Designing an antibody Fv against TfoX

The target is the DNA transformation protein TfoX from Verrucomicrobiota, or possibly one domain of it. The site spans helix, strand and loop, and mixes acidic, basic and hydrophobic side chains. All structures and effects on binding described here are computed, not measured.

Target sequence: MPKPNEFVSHLLDLLRPLGDVRARAMFGGWGFYHAEKMFALVAFETFFVKADEASRTEFESLGLEPFTYEASGGKRAVMAYFTVPSDALESSPMLCDWARKGIEAAARAADGKRKAKPATRKPRHSRI

Starting design: VH: EVQLVESGGGLVQPGGSLRLSCAASGFTFSNREMHWVRQAPGKGLEWVASILTYNGKTYYADSVKGRFTISADTSKNTAYLQMNSLRAEDTAVYYCARTGGYGALAYWGQGTLVTVSS VL: DIQMTQSPSSLSASVGDRVTITCRASQSIESYLAWYQQKPGKAPKLLIYSATSLRSGVPSRFSGSRSGTDFTLTISSLQPEDFATYYCQQGLLFPLTFGQGTKVEIK

This is the structural model for those sequences.
């Protein structure tokens, strides 16, 4: 995997007010962590924030796009990570606001695991 | 603001060639799926070709495979459709489109007309 | 290849009518179904993505639903600007495939 580029470094600088934000190299990109929970990722020079059923409508109503990739056999796969408005990529307050939605979604997912049985369903969207 | 602008359409004889261009702006071009969709006069929509700009893979409709080549130049934010061995049934308006998620084509250009006629 | 069978091919309706257009996939496409509106001389416009999700800026009288491989576009109260041709499209697998279209005409 490549070393952190200017884009990842730029995002980390904008996200500094949140505290405890780390980026870790992963398949094809970077995972962004807060409190040891992944709340965002970079793939293909694009920043995506974790969403769940509680937050997904906020992203979709603005026409923001989910992380999509090609799985085996040419099948589209979608993960529950969405782009942010492009002007947020130039504004620390705005980027932090969007990142908090991801942090909250990651916290809700962790909370559900402590209370819940093993995952038994895949939604139609790549919400897992 | 996302914009897609096609160009390069025109009148060509059967067996001829044309190259269509789709100039893109308002988004990061290197991490998208770009598509060509055509519509013959009075007919429905037909997918023609796609390129995944993030890994360079290409896909073609059977009706054009071996004759058409889709490509992209990320330095120019432009997708291309090279059309060779053109036939009368290739006569159509050719649209450039970009996926907005879930394989849906969220952004379309205005189209460029290709007429293949003697 | 995944075939999309759209019906009806045309319909006549009046302003204010409830209009329903259906589309069936030849195999599972999950929720990777889009609906487009096209007016003469213009590019298609995306209305619905992911089977049920309304694109930003599209009027709320448009809605989509899914039952297995059967998909429906509904216009709850037809407006004058809604007279157009409508297409469904699956986006799960290449080749991407469209239904043959439904022309909605004024009665």
């Amino acid at each position: 995997m490549p070393k952190p580029n200017e884009f990842v470094s730029h995002l980390l600088d904008l996200l500094r007010p949140l505290g405890d934000v780390r980026a870790r190299a992963m398949f094809g990109g970077w995972g962004f962590y807060h409190a040891e929970k992944m709340f965002a990722l970079v793939a293909f020079e694009t920043f995506f924030v974790k969403a769940d059923e509680a937050s997904r409508t906020e992203f979709e109503s603005l026409g923001l796009e989910p992380f999509t990739y090609e799985a085996s056999g040419g099948k589209r796969a979608v993960m529950a990570y969405f782009t942010v408005p492009s002007d947020a990529l130039e504004s620390s307050p705005m980027l932090c606001d969007w990142a908090r939605k991801g942090i909250e979604a990651a916290a809700r997912a962790a909370d559900g695991k402590r209370k819940a049985k093993p995952a038994t369903r895949k939604p139609r969207h790549s919400r897992i | 603001e996302v914009q897609l602008v096609e160009s390069g359409g025109g009148l060509v004889q059967p067996g001829g060639s044309l190259r269509l261009s789709c100039a893109a702006s308002g988004f990061t071009f290197s991490n998208r799926e770009m598509h060509w969709v055509r519509q013959a006069p009075g007919k429905g929509l037909e997918w023609v070709a796609s390129i995944l700009t993030y890994n360079g893979k290409t896909y073609y409709a059977d009706s054009v495979k071996g004759r058409f080549t889709i490509s992209a130049d990320t330095s120019k934010n432009t997708a291309y459709l090279q059309m060779n061995s053109l036939r009368a049934e290739d006569t159509a308006v050719y649209y450039c489109a970009r996926t907005g998620g879930y394989g849906a084509l969220a952004y379309w250009g205005q189209g460029t007309l290709v007429t293949v006629s003697s | 290849d995944i075939q999309m069978t759209q019906s009806p091919s045309s319909l006549s309706a009046s302003v204010g009518d409830r209009v329903t257009i259906t589309c069936r996939a030849s195999q599972s496409i999950e929720s990777y179904l889009a609906w487009y509106q096209q007016k003469p001389g213009k590019a298609p416009k995306l209305l619905i993505y992911s089977a049920t999700s309304l694109r930003s800026g599209v009027p709320s009288r448009f809605s989509g639903s899914r039952s297995g491989t059967d998909f429906t576009l509904t216009i709850s109260s037809l407006q004058p600007e809604d007279f157009a041709t409508y297409y469904c499209q699956q986006g799960l697998l290449f080749p991407l495939t469209f239904g043959q279209g439904t022309k909605v005409e004024i009665k």

Binder residues carry H: (heavy chain) or L: (light chain), and target residues have no prefix. Numbering is sequential along each chain and follows no antibody scheme. Initially the heavy chain faces Phe44, Glu65, Pro66 and Glu70, the light chain faces Glu60 and Lys75, and both reach Arg76 and Val78. Each step mutates the baseline, the best design so far.

1. What does H:Tyr102Phe + H:Tyr107Met + L:Tyr32Arg + L:Leu93Ala do? H:Tyr102 rests on Pro66 and Val78, H:Tyr107 grazes Glu65, and L:Leu93 lies against Lys75. L:Tyr32 covers Arg76 and Val78 and hydrogen-bonds to the Arg76 backbone. The variant ranks far lower, with no reliable binding pose. Placing arginine beside Arg76 may cause repulsion, though no mutation is isolated.

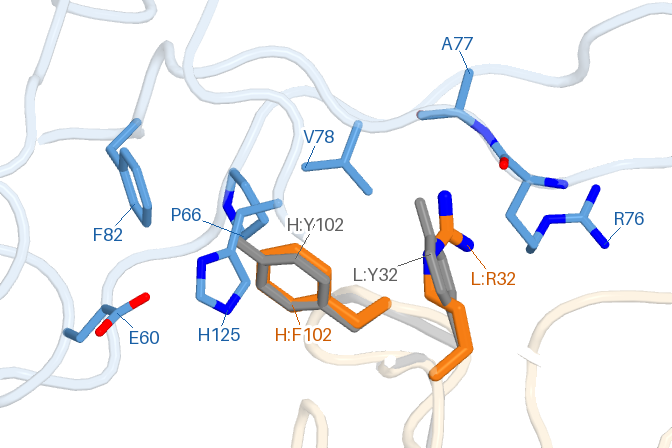
H:Tyr102Phe and L:Tyr32Arg are overlaid on the baseline pose near Pro66, Arg76 and Val78, with old side chains gray, new ones orange and target residues blue. Here and below, any dashes link polar atoms that lie close in one sampled model; the text goes by what most predictions agree on, which may be fewer bonds.

2. How does H:Leu52His fare, where leucine leans on Glu70? It is predicted to weaken binding. The pose is uncertain, so contacts cannot explain the loss.

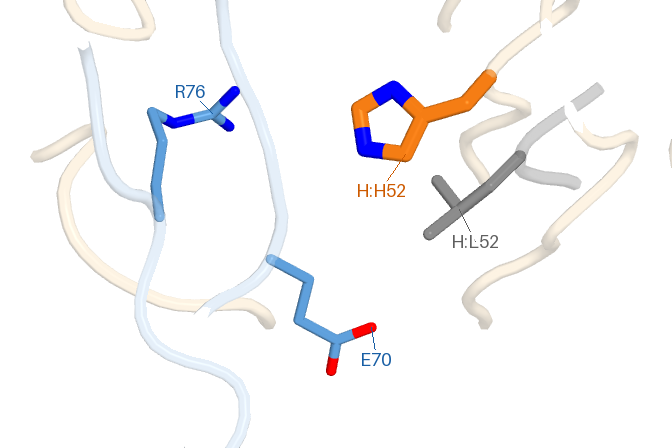
H:Leu52His is shown with Glu70 and Arg76.

3. What follows from H:Arg98Leu, which replaces a salt-bridge partner of Glu65? The design ranks lower. No dependable pose emerges, but leucine cannot pair with a carboxylate, which probably accounts for the cost.

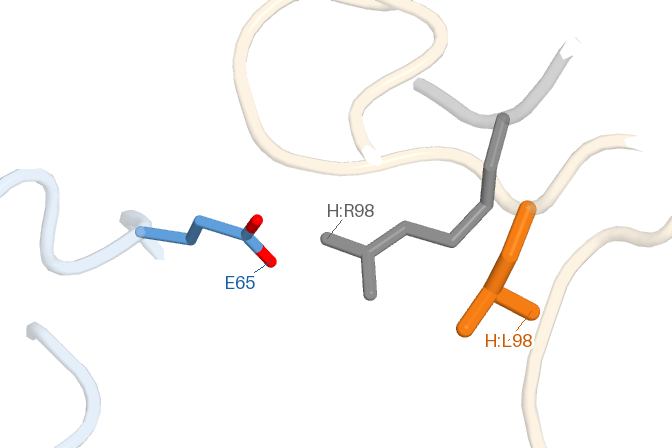
H:Arg98Leu appears beside Glu65.

4. What happens when H:Tyr102Pro replaces the CDR-H3 ring lying on Pro66 and Val78? This is predicted to impair binding. The complex is not confidently modelled; proline may cover the hydrophobic patch less well and constrain the loop.

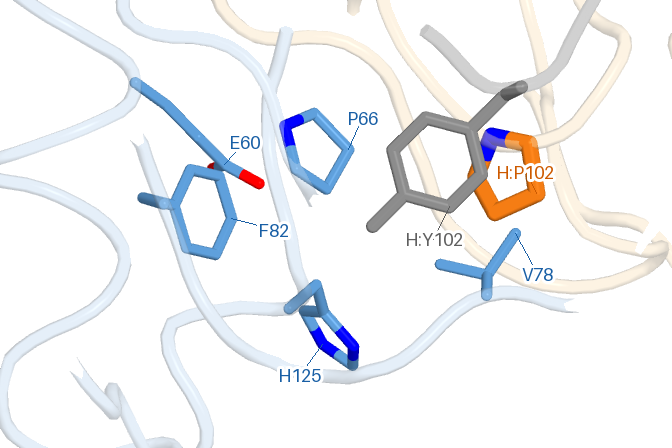
H:Tyr102Pro is drawn with Glu60, Pro66 and Val78.

5. Does L:Ser56Asp matter, given that this CDR-L2 serine only brushes Ser61, Leu62 and Gly63? It is predicted to be damaging, and the pose becomes uncertain. Negative charge near Glu60 is a possible cause.

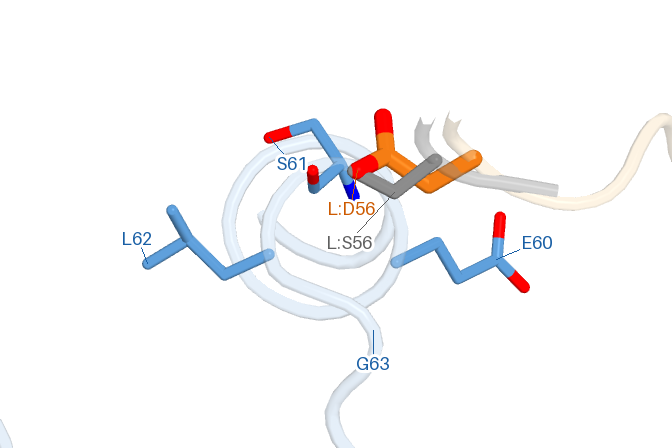
L:Ser56Asp is shown by Glu60, Ser61, Leu62 and Gly63.

6. What comes of H:Gly100Ala + H:Tyr102Leu + L:Tyr32Phe + L:Leu93Arg? The glycine skims Glu65 and Pro66, the tyrosines together cover Pro66, Arg76 and Val78, and the leucine meets Lys75. The combination ranks lower and cannot be placed reliably. Losing the H:102 ring or putting arginine near Lys75 could each contribute.

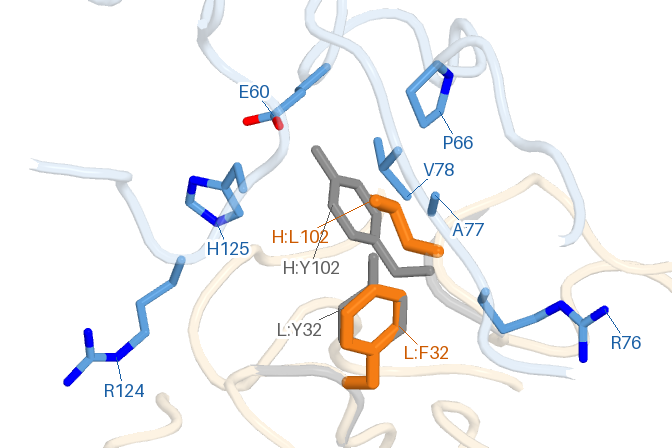
H:Tyr102Leu and L:Tyr32Phe are overlaid on the baseline pose near Pro66, Arg76 and Val78.

7. What about L:Tyr32Phe alone, removing the hydroxyl from the CDR-L1 residue that bonds to the Arg76 backbone? It is predicted to strengthen binding and joins the baseline. Phenylalanine lies across Arg76, Ala77 and Val78, and the H:Tyr102 backbone gains a hydrogen bond to Thr68. A plain ring seems to fit this strand better, suggesting that the loss in step 6 involves the other mutations.

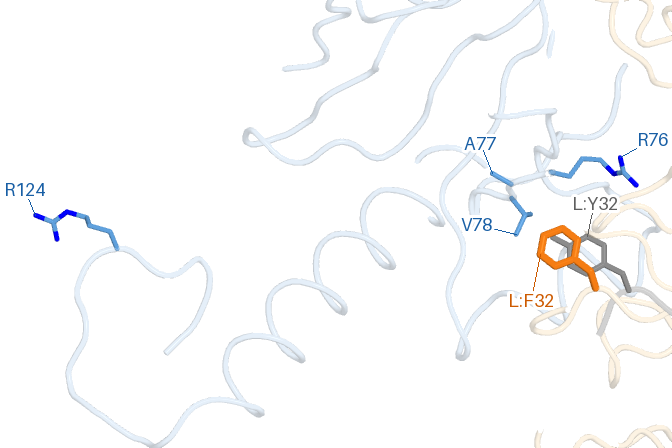
L:Tyr32Phe appears with Arg76, Ala77 and Val78.

8. How does H:Leu52His + H:Gly100Met compare? The leucine contacts Glu70, while the glycine just reaches Glu65 and Pro66. The pair ranks far higher and is carried forward. The pose shifts: histidine has no stable contact, and methionine lightly touches Glu60, Leu64, Glu65 and Pro66. H:Tyr102 trades its Thr68 hydrogen bond for one to Glu60, while H:Asn31 and H:Tyr54 lose theirs to the Phe44 and Glu70 backbones. Step 2 points toward methionine as the helpful change, but it is not tested alone and the baseline differs.

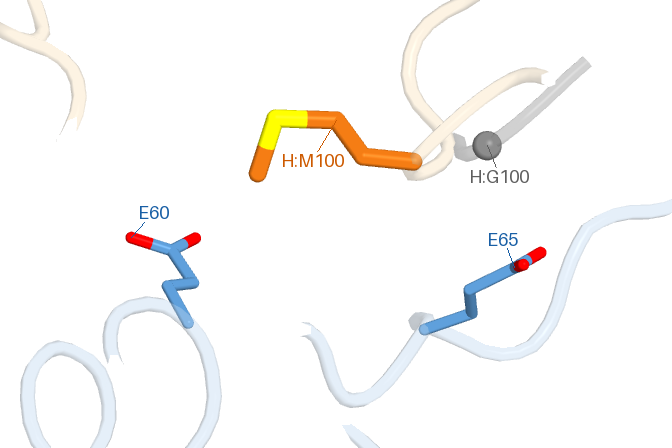
H:Gly100Met is shown with Glu60 and Glu65.

9. What is the effect of H:Gly101Pro, at a CDR-H3 glycine that grazes Glu65 and Pro66? It is predicted to weaken binding greatly. Proline presses against both, but H:Tyr102 leaves Pro66, and both H:Tyr102 and L:Tyr49 lose hydrogen bonds to Glu60. The loop probably needs glycine's flexibility to position its neighbor.

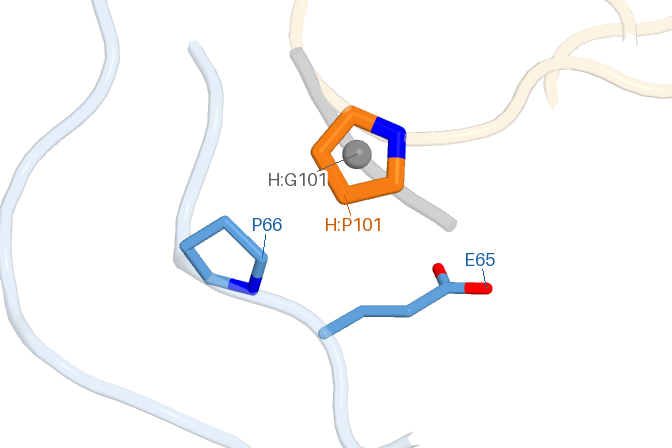
H:Gly101Pro is drawn beside Glu65 and Pro66.

10. Where does H:Tyr107Gly + L:Leu93Tyr rank? The tyrosine scarcely reaches Gly63, and the leucine rests on Gly74 and Lys75. It ranks far lower, without a trustworthy pose. Glycine may loosen the base of CDR-H3, or the new ring may crowd Gly74.

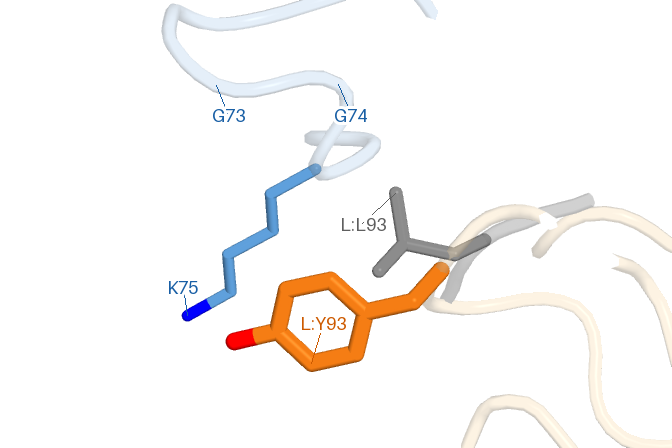
L:Leu93Tyr appears with Gly73, Gly74 and Lys75.

11. What results from H:Ser30Gly + H:Met100Phe + L:Phe32Tyr + L:Leu92Tyr? The serine has no stable contact, methionine skims Glu60 and Leu64 through Pro66, and phenylalanine covers Arg76 and Val78. The leucine meets Lys75 and pairs backbones with Arg76. The set is predicted to impair binding severely, leaving the pose unresolved. Reversing step 7 probably contributes, and rings at H:100 and L:92 may fit poorly.

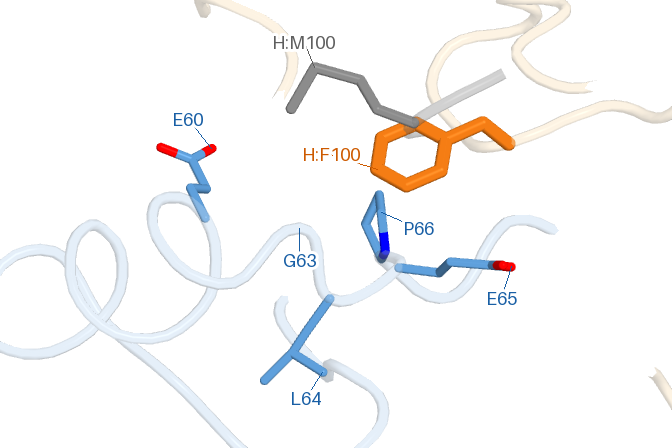
H:Met100Phe is shown near Glu60, Leu64, Glu65 and Pro66.

12. How does L:Leu93Ser perform, shortening the CDR-L3 side chain on Gly74 and Lys75? It ranks lower. Serine hardly reaches either residue, and the lost packing apparently outweighs a new hydrogen bond from H:Arg98 to the Gly63 backbone.

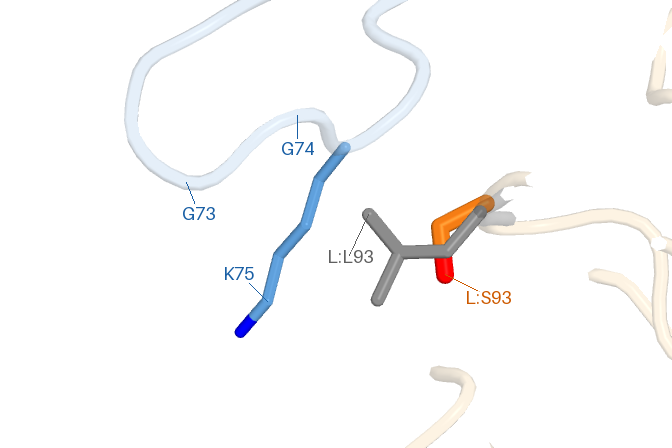
L:Leu93Ser is drawn with Gly73, Gly74 and Lys75.

13. What happens with H:Arg32Lys + L:Ser53Thr + L:Leu93Ser + L:Leu96Asp? H:Arg32 forms a salt bridge with Glu65, L:Ser53 has no stable contact, L:Leu93 sits on Gly74 and Lys75, and L:Leu96 grazes Arg76. The set is predicted to improve binding and becomes the baseline. L:Asp96 forms a salt bridge with Arg76, while H:Lys32 disengages, L:Thr53 brushes Glu60 and L:Ser93 keeps only faint contact. H:Asn31 regains its Phe44 backbone bond and H:Tyr59 settles on Glu70 and Gly74, but H:Tyr102 and L:Tyr49 lose their hold on Glu60. The new charge pair is a plausible driver, though it is not isolated.

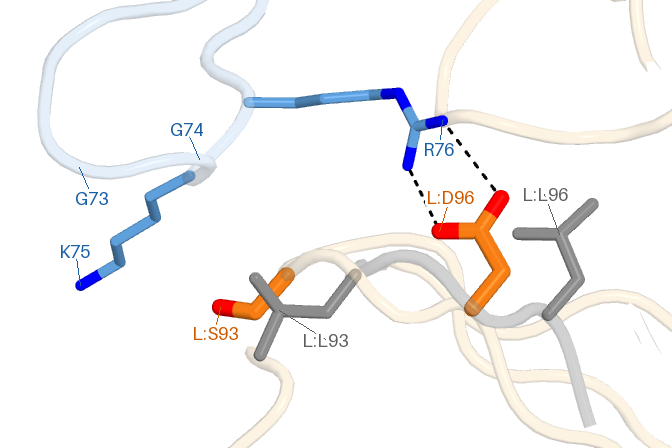
L:Leu93Ser and L:Leu96Asp appear with Gly74, Lys75 and Arg76.

14. What does H:Asn55Lys change, at a CDR-H2 residue that just touches Phe44? It is predicted to be highly damaging. Lysine finds no stable partner, H:Tyr59 loses its packing against Glu70 and Gly74, and L:Phe94 loses its own against Gly74. The effect may be indirect, through the loop's shape.

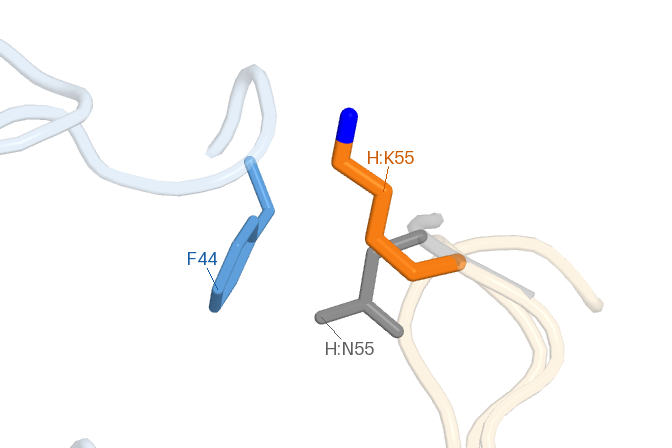
H:Asn55Lys is shown beside Phe44.

15. How does H:His52Gln + H:Met100Gly + L:Phe32Tyr + L:Asp96Ala fare? In this baseline, histidine rests on Phe44, methionine on Glu65 and phenylalanine on Arg76 through Val78, while aspartate pairs with Arg76. The variant ranks far lower. Glutamine only skims Glu70, glycine skims Glu65 and Pro66, and the salt bridge disappears. Tyrosine bonds to the Val78 backbone but leaves Ala77. H:Tyr59 loses its packing and H:Tyr102 its Thr68 bond, although L:Ser93 now lies against Lys75. Several losses probably add up.

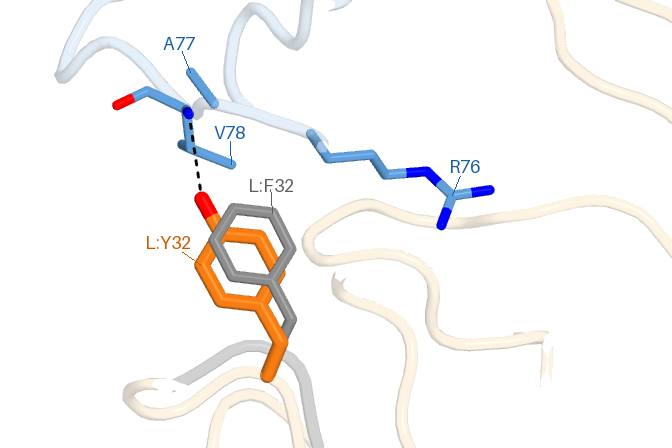
L:Phe32Tyr is drawn with Arg76, Ala77 and Val78.

16. What follows from L:Leu92Gln, where leucine leans on Lys75 and pairs backbones with Arg76? It is predicted to be tolerated, ranking about the same, and the baseline stays. Glutamine gives up the Lys75 packing but keeps the backbone hydrogen bond, which may be the more important contact.

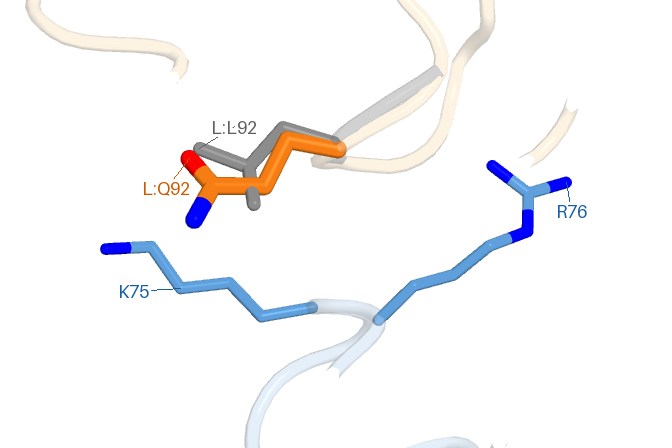
L:Leu92Gln appears with Lys75 and Arg76.

The best design comes from step 13. It ranks far higher than the start, has a confidently predicted interface, and carries H:Arg32Lys + H:Leu52His + H:Gly100Met + L:Tyr32Phe + L:Ser53Thr + L:Leu93Ser + L:Leu96Asp.

Final design: VH: EVQLVESGGGLVQPGGSLRLSCAASGFTFSNKEMHWVRQAPGKGLEWVASIHTYNGKTYYADSVKGRFTISADTSKNTAYLQMNSLRAEDTAVYYCARTMGYGALAYWGQGTLVTVSS VL: DIQMTQSPSSLSASVGDRVTITCRASQSIESFLAWYQQKPGKAPKLLIYSATTLRSGVPSRFSGSRSGTDFTLTISSLQPEDFATYYCQQGLSFPDTFGQGTKVEIK

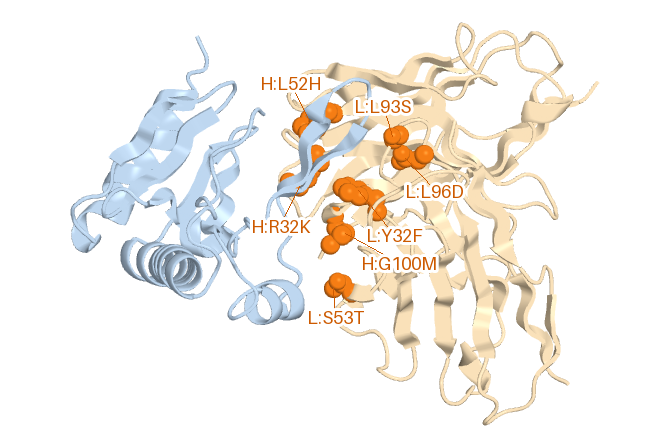
The whole final complex shows the target in pale blue, the binder in pale orange and side chains that differ from the start as orange spheres.

The predictions favor a binder that surrounds Arg76, with acidic side chains at H:33 and L:96, aromatic rings at L:32 and L:94, and backbone hydrogen bonds from L:91 and L:92. They favor phenylalanine over tyrosine at L:32, and keeping H:Tyr102 over Pro66 and Val78. The target's acidic residues take basic partners, H:Arg98 for Glu65 and H:Lys57 for Glu70, with H:Tyr59 also bonding to Glu70. H:Asn31, H:His52 and H:Tyr54 cover Phe44, although the histidine is favored only in designs that also carry H:Met100.

The predictions argue against proline at H:101 or H:102, leucine at H:98, lysine at H:55, aspartate at L:56, and shrinking L:Leu93 to serine on its own. Even lightly contacting residues deserve care, since changing them can cost modelled contacts elsewhere.